Interviewer: The target is a DNA-binding HTH domain-containing protein from Amoebophilaceae, possibly just one domain of it: MSHRGQIIEKIIRRSGYSITRLAKKLGISRNTLYNRFENANLGYRFIMEVGNIIHYDFTIDFPEMKEEIELMGDTPIRSFDRETAERWKAESKYILLLEKYTKLLGMLAKLANENTLTTLKKEILDFIEKEEKL

The starting design is a 90-residue minibinder: SEERREEIRELRENIREARAEKRGLERQQPAIIRNLVRNQMAGYPPDASGDERREERRELEELFNRAINVLIRHLDRFIAAQEERIRELQ

Where do they meet?

Designer: Two binder helices lie against a largely helical stretch of the target, where Tyr94, Tyr101, several leucines and Ile128 offer a hydrophobic surface. The target's loop at Glu114 and Asn115 supplies hydrogen bonds. All structures here are model-generated, and the binding effects are predicted from them rather than measured.

Interviewer: Is the binder substitution Gly43→Ala likely to strengthen binding?

Designer: Yes, likely, and it becomes the baseline. Gly43, in the first helix, only grazes target Asn115, whereas alanine rests against it. Binder Arg85 also gains contact with target Ala90. Alanine may help both by filling space and by steadying the helix.

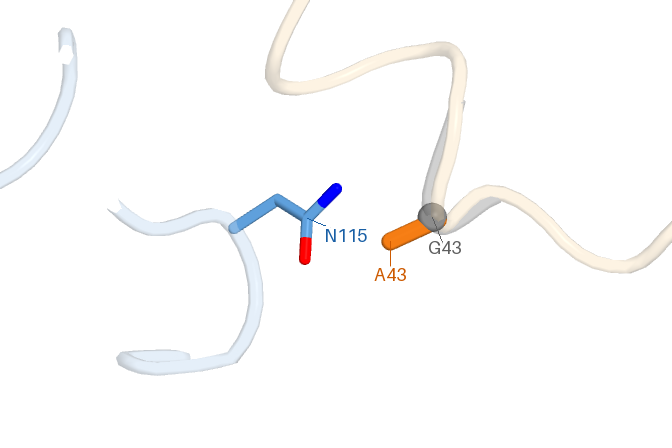
Gly43→Ala beside target Asn115, with the old binder overlaid on the new pose, the old side chain gray, the new orange and target residues blue. Each close-up shows one of several predicted models, with close polar atoms joined by dashes; the text goes by what most predictions agree on, which may be fewer bonds.

Interviewer: What is the impact of Ala43→Ser/Arg77→Met?

Designer: Predicted binding strength decreases sharply. Serine still touches target Asn115. In the second helix, Met77 keeps arginine's contact with target Leu97 but loses the packing and backbone hydrogen bond at target Leu134. That loss may matter, though serine could share the blame.

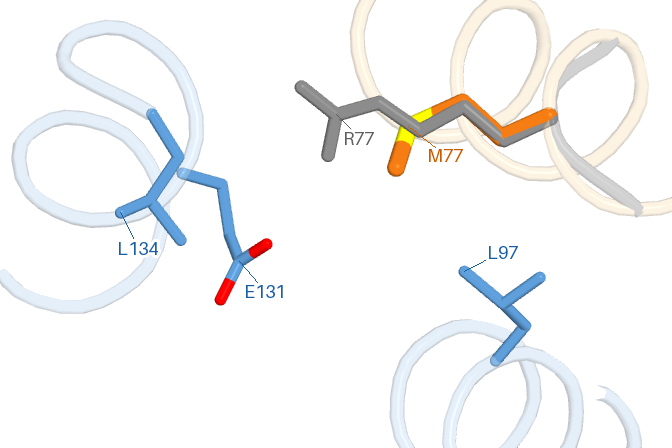
Arg77→Met with target Leu97, Glu131 and Leu134.

Interviewer: I need a binder at least as good as the baseline. Does Leu75→His/Phe78→Ile/Ala81→Phe clear that bar?

Designer: No, it is predicted to fall far short. The original second-helix residues cover target Tyr94, Leu98 and Tyr101. No reliable bound arrangement emerges for this design, so contacts cannot identify the substitution responsible.

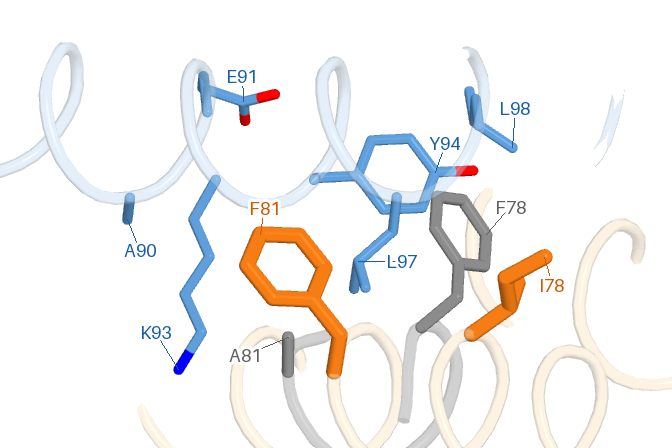
Phe78→Ile and Ala81→Phe near target Tyr94, Leu97 and Leu98.

Interviewer: Does Glu21→Asp/Arg77→Gln favour binding or disfavour it?

Designer: It strongly disfavours it in the predictions. Binder Glu21 hydrogen-bonds to target Tyr101, and binder Arg77 to the backbone of target Leu134. Both replacements are shorter and may not reach, though their placement is uncertain.

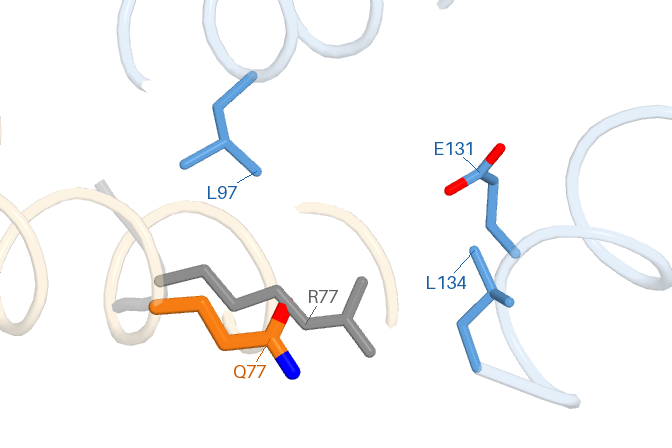
Arg77→Gln overlaid on the baseline pose, with target Leu97, Glu131 and Leu134.

Interviewer: Is binding preserved, improved or reduced following Leu63→Phe/Ala67→Val/Arg85→Gln?

Designer: Computed binding is greatly reduced. Binder Leu63 lies against target Lys121 and Leu125, Ala67 against target Leu104 and Leu108, and Arg85 against target Ala90 and Tyr94. Extra bulk at 63 and 67 may crowd the interface, but there is no dependable complex to confirm it.

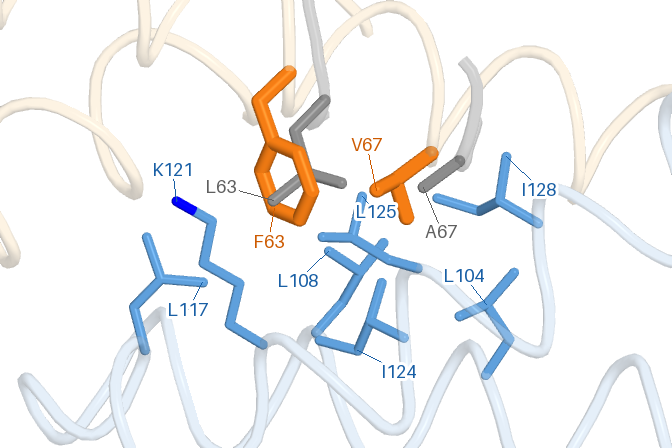
Leu63→Phe and Ala67→Val near target Leu104, Leu108, Lys121 and Leu125.

Interviewer: Leu36→Tyr/Arg73→His/Leu75→Lys: keep or toss?

Designer: Toss; modelled binding worsens greatly, with no clear docking position. Binder Leu36 nestles among target Leu108, Leu111 and Ala112, Leu75 meets target Tyr101, and Arg73 hydrogen-bonds to backbone at the target's end. The design puts polar groups at two hydrophobic contacts and shortens a hydrogen-bond donor, any of which could hurt.

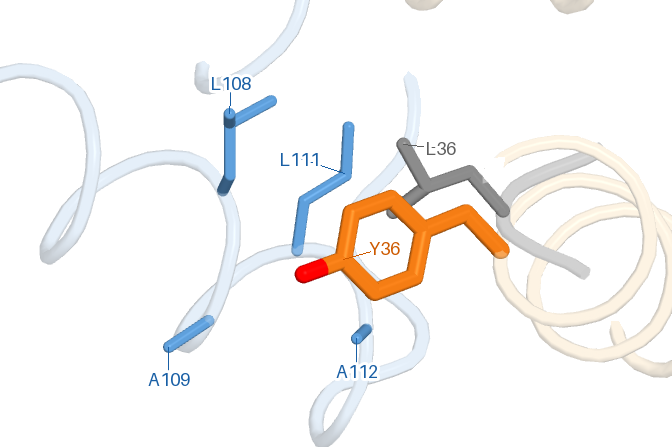
Leu36→Tyr with target Leu108, Ala109, Leu111 and Ala112.

Interviewer: Is Glu7→Tyr/Phe64→Thr likely to strengthen binding?

Designer: No, it probably weakens it considerably. Binder Glu7 forms a salt bridge with target Arg87, and Phe64 covers target Leu108 and Leu111. The new contacts are uncertain, but tyrosine lacks the charge and threonine offers much less hydrophobic surface.

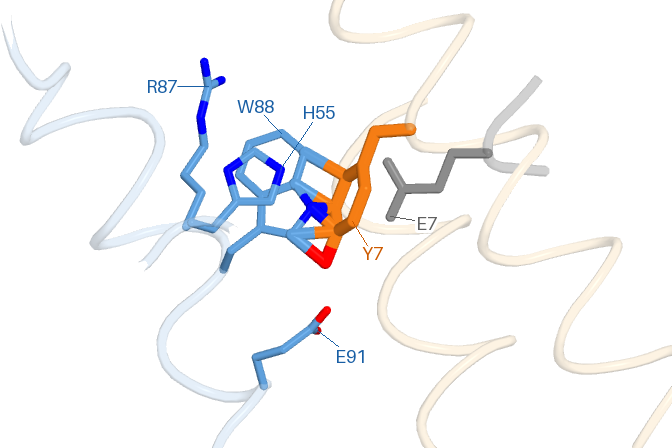
Glu7→Tyr with target His55, Arg87, Trp88 and Glu91.

Interviewer: How does Glu3→Val/Leu71→Tyr/Glu84→Gln affect binding strength?

Designer: It is expected to drop steeply. Binder Glu3 sits near the like-charged target Glu83, and Glu84 only brushes target Lys93. Binder Leu71 is more central, against target Tyr101, Leu104 and Leu105. A bulky tyrosine there is my suspect, although no trustworthy structure shows it.

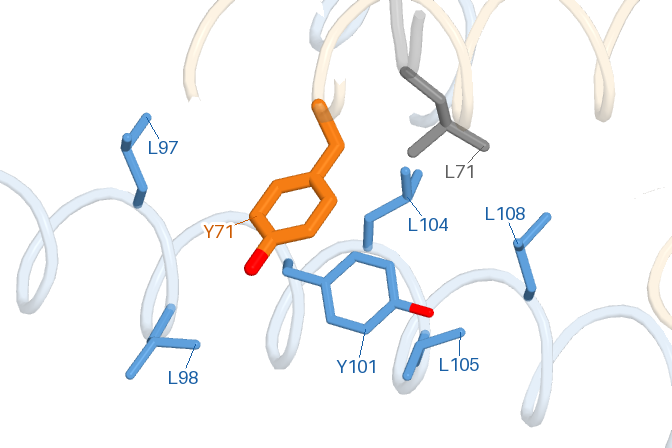
Leu71→Tyr among target Tyr101, Leu104 and Leu105.

Interviewer: Does Gln40→Asp/Ala43→Tyr at least match the baseline?

Designer: No, its predicted binding is far weaker, and its position unresolved. Binder Gln40 hydrogen-bonds to the backbone of target Leu111 and Glu114. Aspartate is shorter and lacks the amide donor, while tyrosine may be too large beside target Asn115.

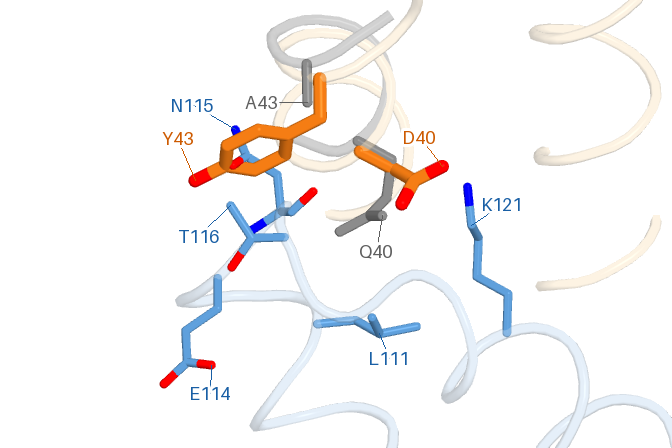
Gln40→Asp/Ala43→Tyr overlaid on the baseline pose, near target Leu111, Glu114 and Asn115.

Interviewer: Is binding favoured or disfavoured by Leu60→Lys/Leu71→Gln/Arg73→Val?

Designer: Heavily disfavoured, the modelling suggests, with no convincing fit. Lys60 could repel target Lys121, which leucine only skims. Gln71 brings a polar amide to hydrophobic packing, and Val73 cannot replace arginine's hydrogen bonds to the backbone of target Glu131, Glu132 and Leu134.

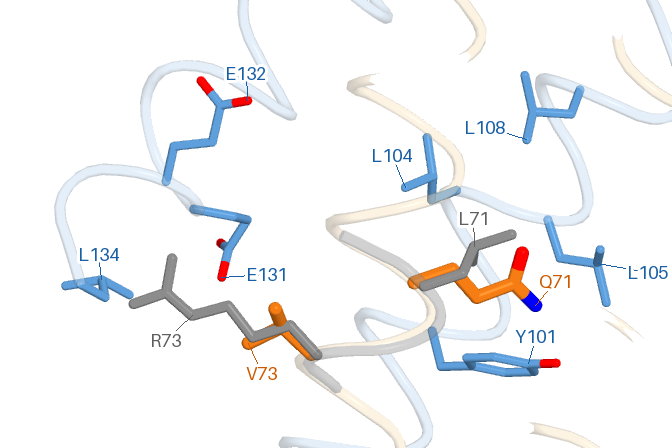
Leu71→Gln and Arg73→Val overlaid on the baseline pose, near target Tyr101, Leu104, Glu131 and Leu134.

Interviewer: Does Asn39→Phe alone preserve, improve or reduce binding?

Designer: It reduces predicted binding severely. Binder Asn39 hydrogen-bonds to the backbone of target Leu111 and Glu114, which a phenyl ring cannot do. The design cannot be placed reliably, but I infer that this helix end and loop need a compact polar partner.

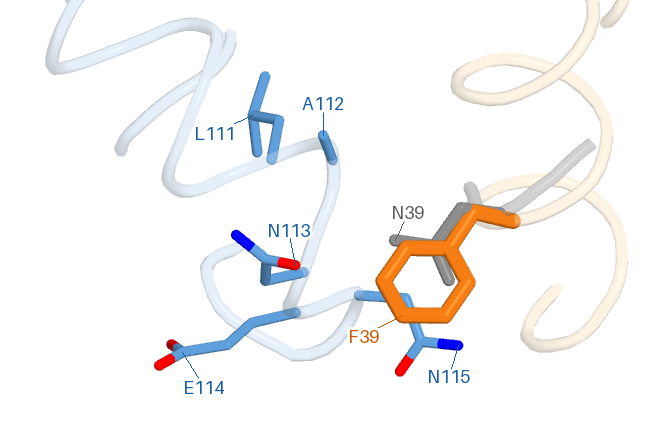
Asn39→Phe overlaid on the baseline pose, beside target Leu111 through Asn115.

Interviewer: Would you keep or toss Phe64→Ile/Leu71→Ile/Phe78→Val?

Designer: Toss; expected binding is much worse. The original side chains cover the target's hydrophobic strip from Tyr94 to Leu111. All the replacements are hydrophobic too, so size or shape probably matters, but without a settled complex I cannot say where.

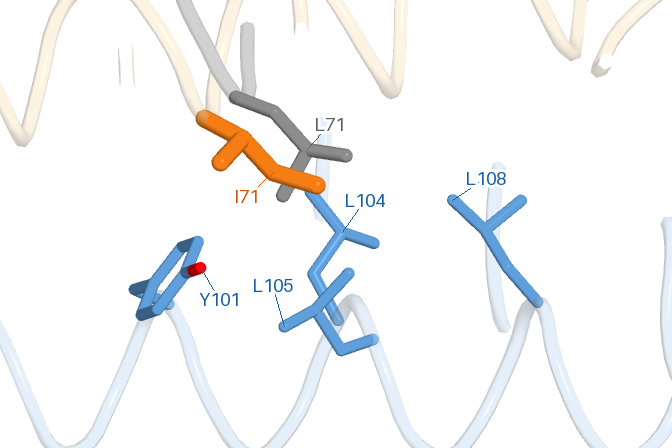
Leu71→Ile with target Tyr101, Leu104, Leu105 and Leu108.

Interviewer: Is stronger binding likely with Gln40→Met/Arg66→Asn/Leu71→Ile?

Designer: No, much weaker binding is predicted, and the geometry is unclear. Methionine cannot make Gln40's hydrogen bonds. Binder Arg66 lies on target Ile128 and pairs with target Glu132, a salt bridge unavailable to asparagine. Isoleucine also moves the branch at 71, so several causes are possible.

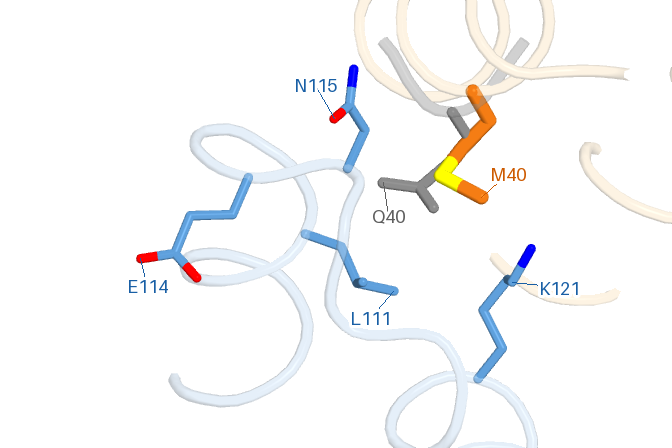
Gln40→Met overlaid on the baseline pose, near target Leu111, Glu114 and Asn115.

Interviewer: Identify the impact of Leu75→His by itself.

Designer: Computed binding strength falls sharply. Binder Leu75 leans on target Tyr101, and the more polar, flat histidine may suit that spot poorly, though its contacts remain unknown. This substitution alone could account for the loss in the earlier design containing it.

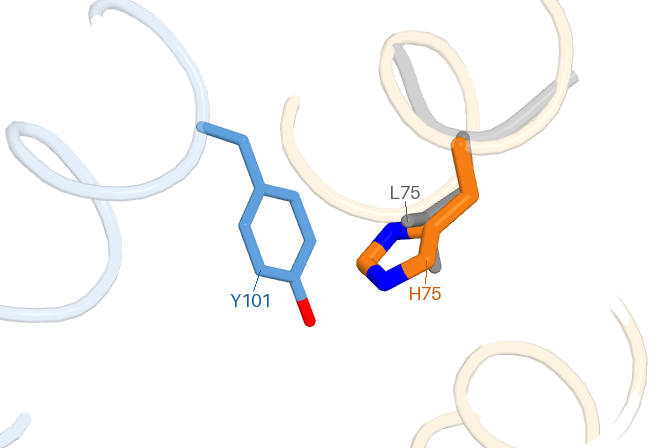
Leu75→His overlaid on the baseline pose, beside target Tyr101.

Interviewer: Does Phe78→Ile/Ala81→Phe clear the bar set by the baseline?

Designer: Yes, it is predicted to surpass it by far, and the pair joins Ala43 in the baseline. Ile78 keeps phenylalanine's contacts with target Tyr94 and Leu98 and adds Leu97. Where Ala81 meets only target Tyr94, Phe81 also reaches target Ala90 and Lys93. Elsewhere, binder Asn14 gains packing on that tyrosine as binder Leu11 loses it.

The pair plausibly covers this patch better, though neither earns separate credit. With His75 alongside, the same pair fares badly, so one harmful substitution can hide useful ones.

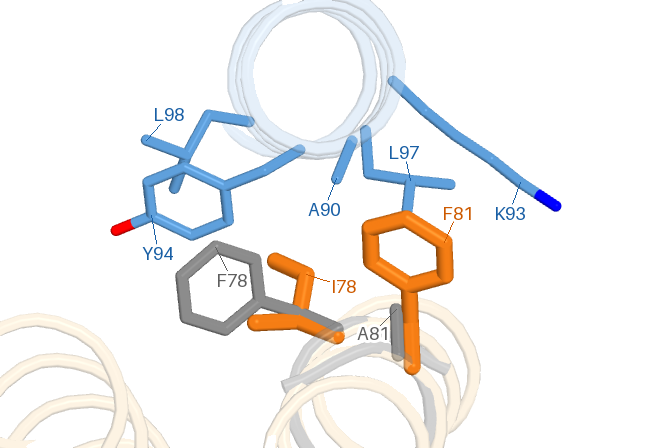
Phe78→Ile/Ala81→Phe with target Ala90, Lys93, Tyr94, Leu97 and Leu98.

Interviewer: Does Glu21→Leu/Leu63→Ile favour binding or disfavour it?

Designer: It disfavours modelled binding strongly, leaving no credible arrangement. Leucine cannot reproduce Glu21's hydrogen bond to target Tyr101, and isoleucine may fit less well than Leu63 against target Lys121, Ile124 and Leu125.

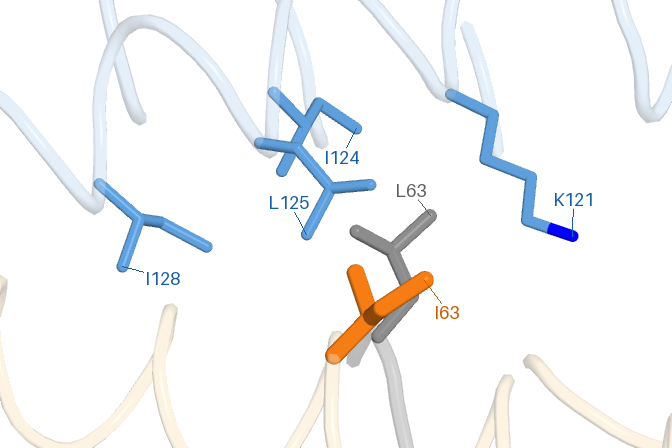
Leu63→Ile with target Lys121, Ile124, Leu125 and Ile128.

Interviewer: After Leu71→Phe, is binding preserved, improved or reduced?

Designer: Greatly reduced, according to the prediction. This isolates binder position 71, where leucine fits among target Tyr101, Leu104 and Leu105. The new packing is undetermined, but a rigid aromatic ring is probably too bulky there.

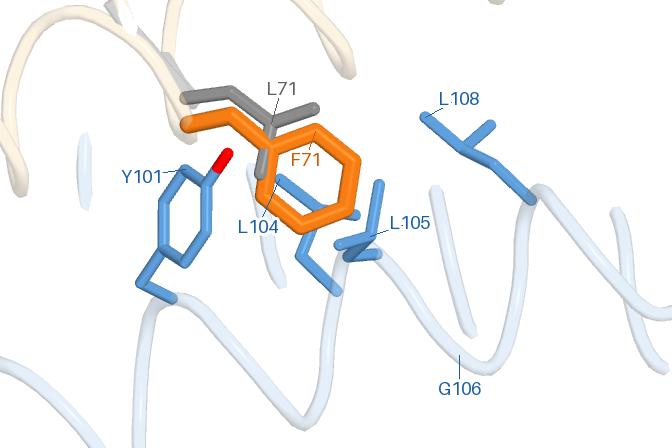
Leu71→Phe overlaid on the baseline pose, among target Tyr101, Leu104 and Leu105.

Interviewer: Glu21→Asp alone: keep or toss?

Designer: Toss; predicted binding is far worse. Aspartate retains the charge but loses the hydrogen bond to target Tyr101 and hardly reaches that residue. Binder Leu36 also loses contact with target Leu108. Glutamate's extra methylene seems to provide necessary reach.

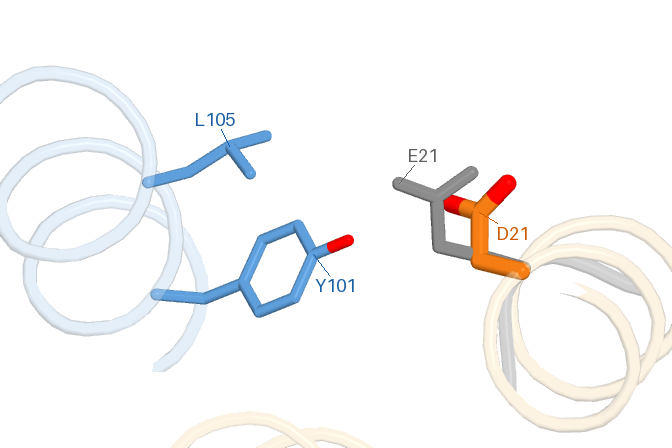
Glu21→Asp with target Tyr101 and Leu105.

Interviewer: Is Tyr44→Phe/Leu71→Met/His74→Phe likely to strengthen binding?

Designer: Yes, that is the prediction, and all three are carried forward. Met71 retains leucine's partners, perhaps because a flexible chain adapts where a ring cannot. Phe74 gives up histidine's hydrogen bond to target Glu131, still lies against target Lys100, Tyr101 and Glu131, and adds Phe127. Binder position 44, in a loop, has no stable target contact before or after. The gain cannot be assigned to any one substitution.

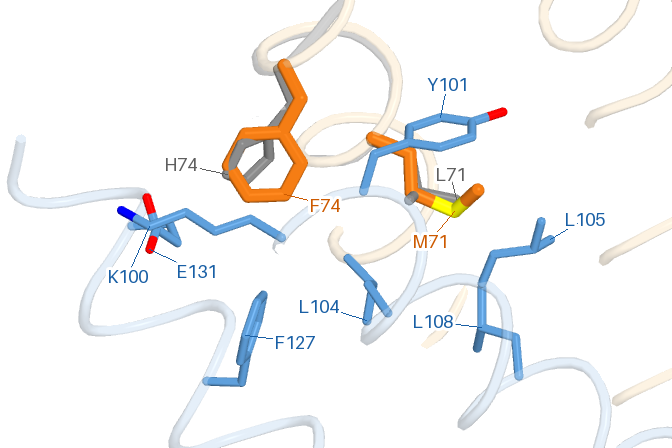
Leu71→Met and His74→Phe near target Tyr101, Leu104, Phe127 and Glu131.

Interviewer: Which design is best overall?

Designer: The one carrying Gly43→Ala/Tyr44→Phe/Leu71→Met/His74→Phe/Phe78→Ile/Ala81→Phe. Its interface is confidently modelled, and it is predicted to bind far better than the start: SEERREEIRELRENIREARAEKRGLERQQPAIIRNLVRNQMAAFPPDASGDERREERRELEELFNRAINVMIRFLDRIIAFQEERIRELQ

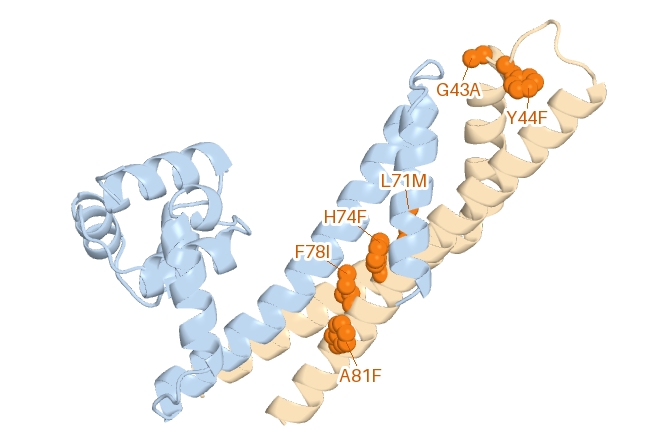
The final complex, with the target pale blue, the binder pale orange and side chains that differ from the start as orange spheres.

Interviewer: What does this target want from a binder?

Designer: The predictions favour closely fitted hydrophobic side chains along its tyrosine and leucine strip. On the binder, that means leucine or methionine at 71, leucine at 75, and Ile78 paired with Phe81. Leu36, Leu63, Phe64, Ala67 and Phe74 extend that surface, although their evidence comes from combined substitutions.

They also favour polar groups with suitable reach: Glu21 for target Tyr101, and Asn39 and probably Gln40 for the backbone around the target's loop, with alanine nearby at 43. Binder arginines 66, 73 and 77 appear to suit the target's acidic end.

They argue against an aromatic ring at 39 or 71, histidine at 75, and a shorter acid at 21. Matching charge or hydrophobicity is not enough when length and shape change.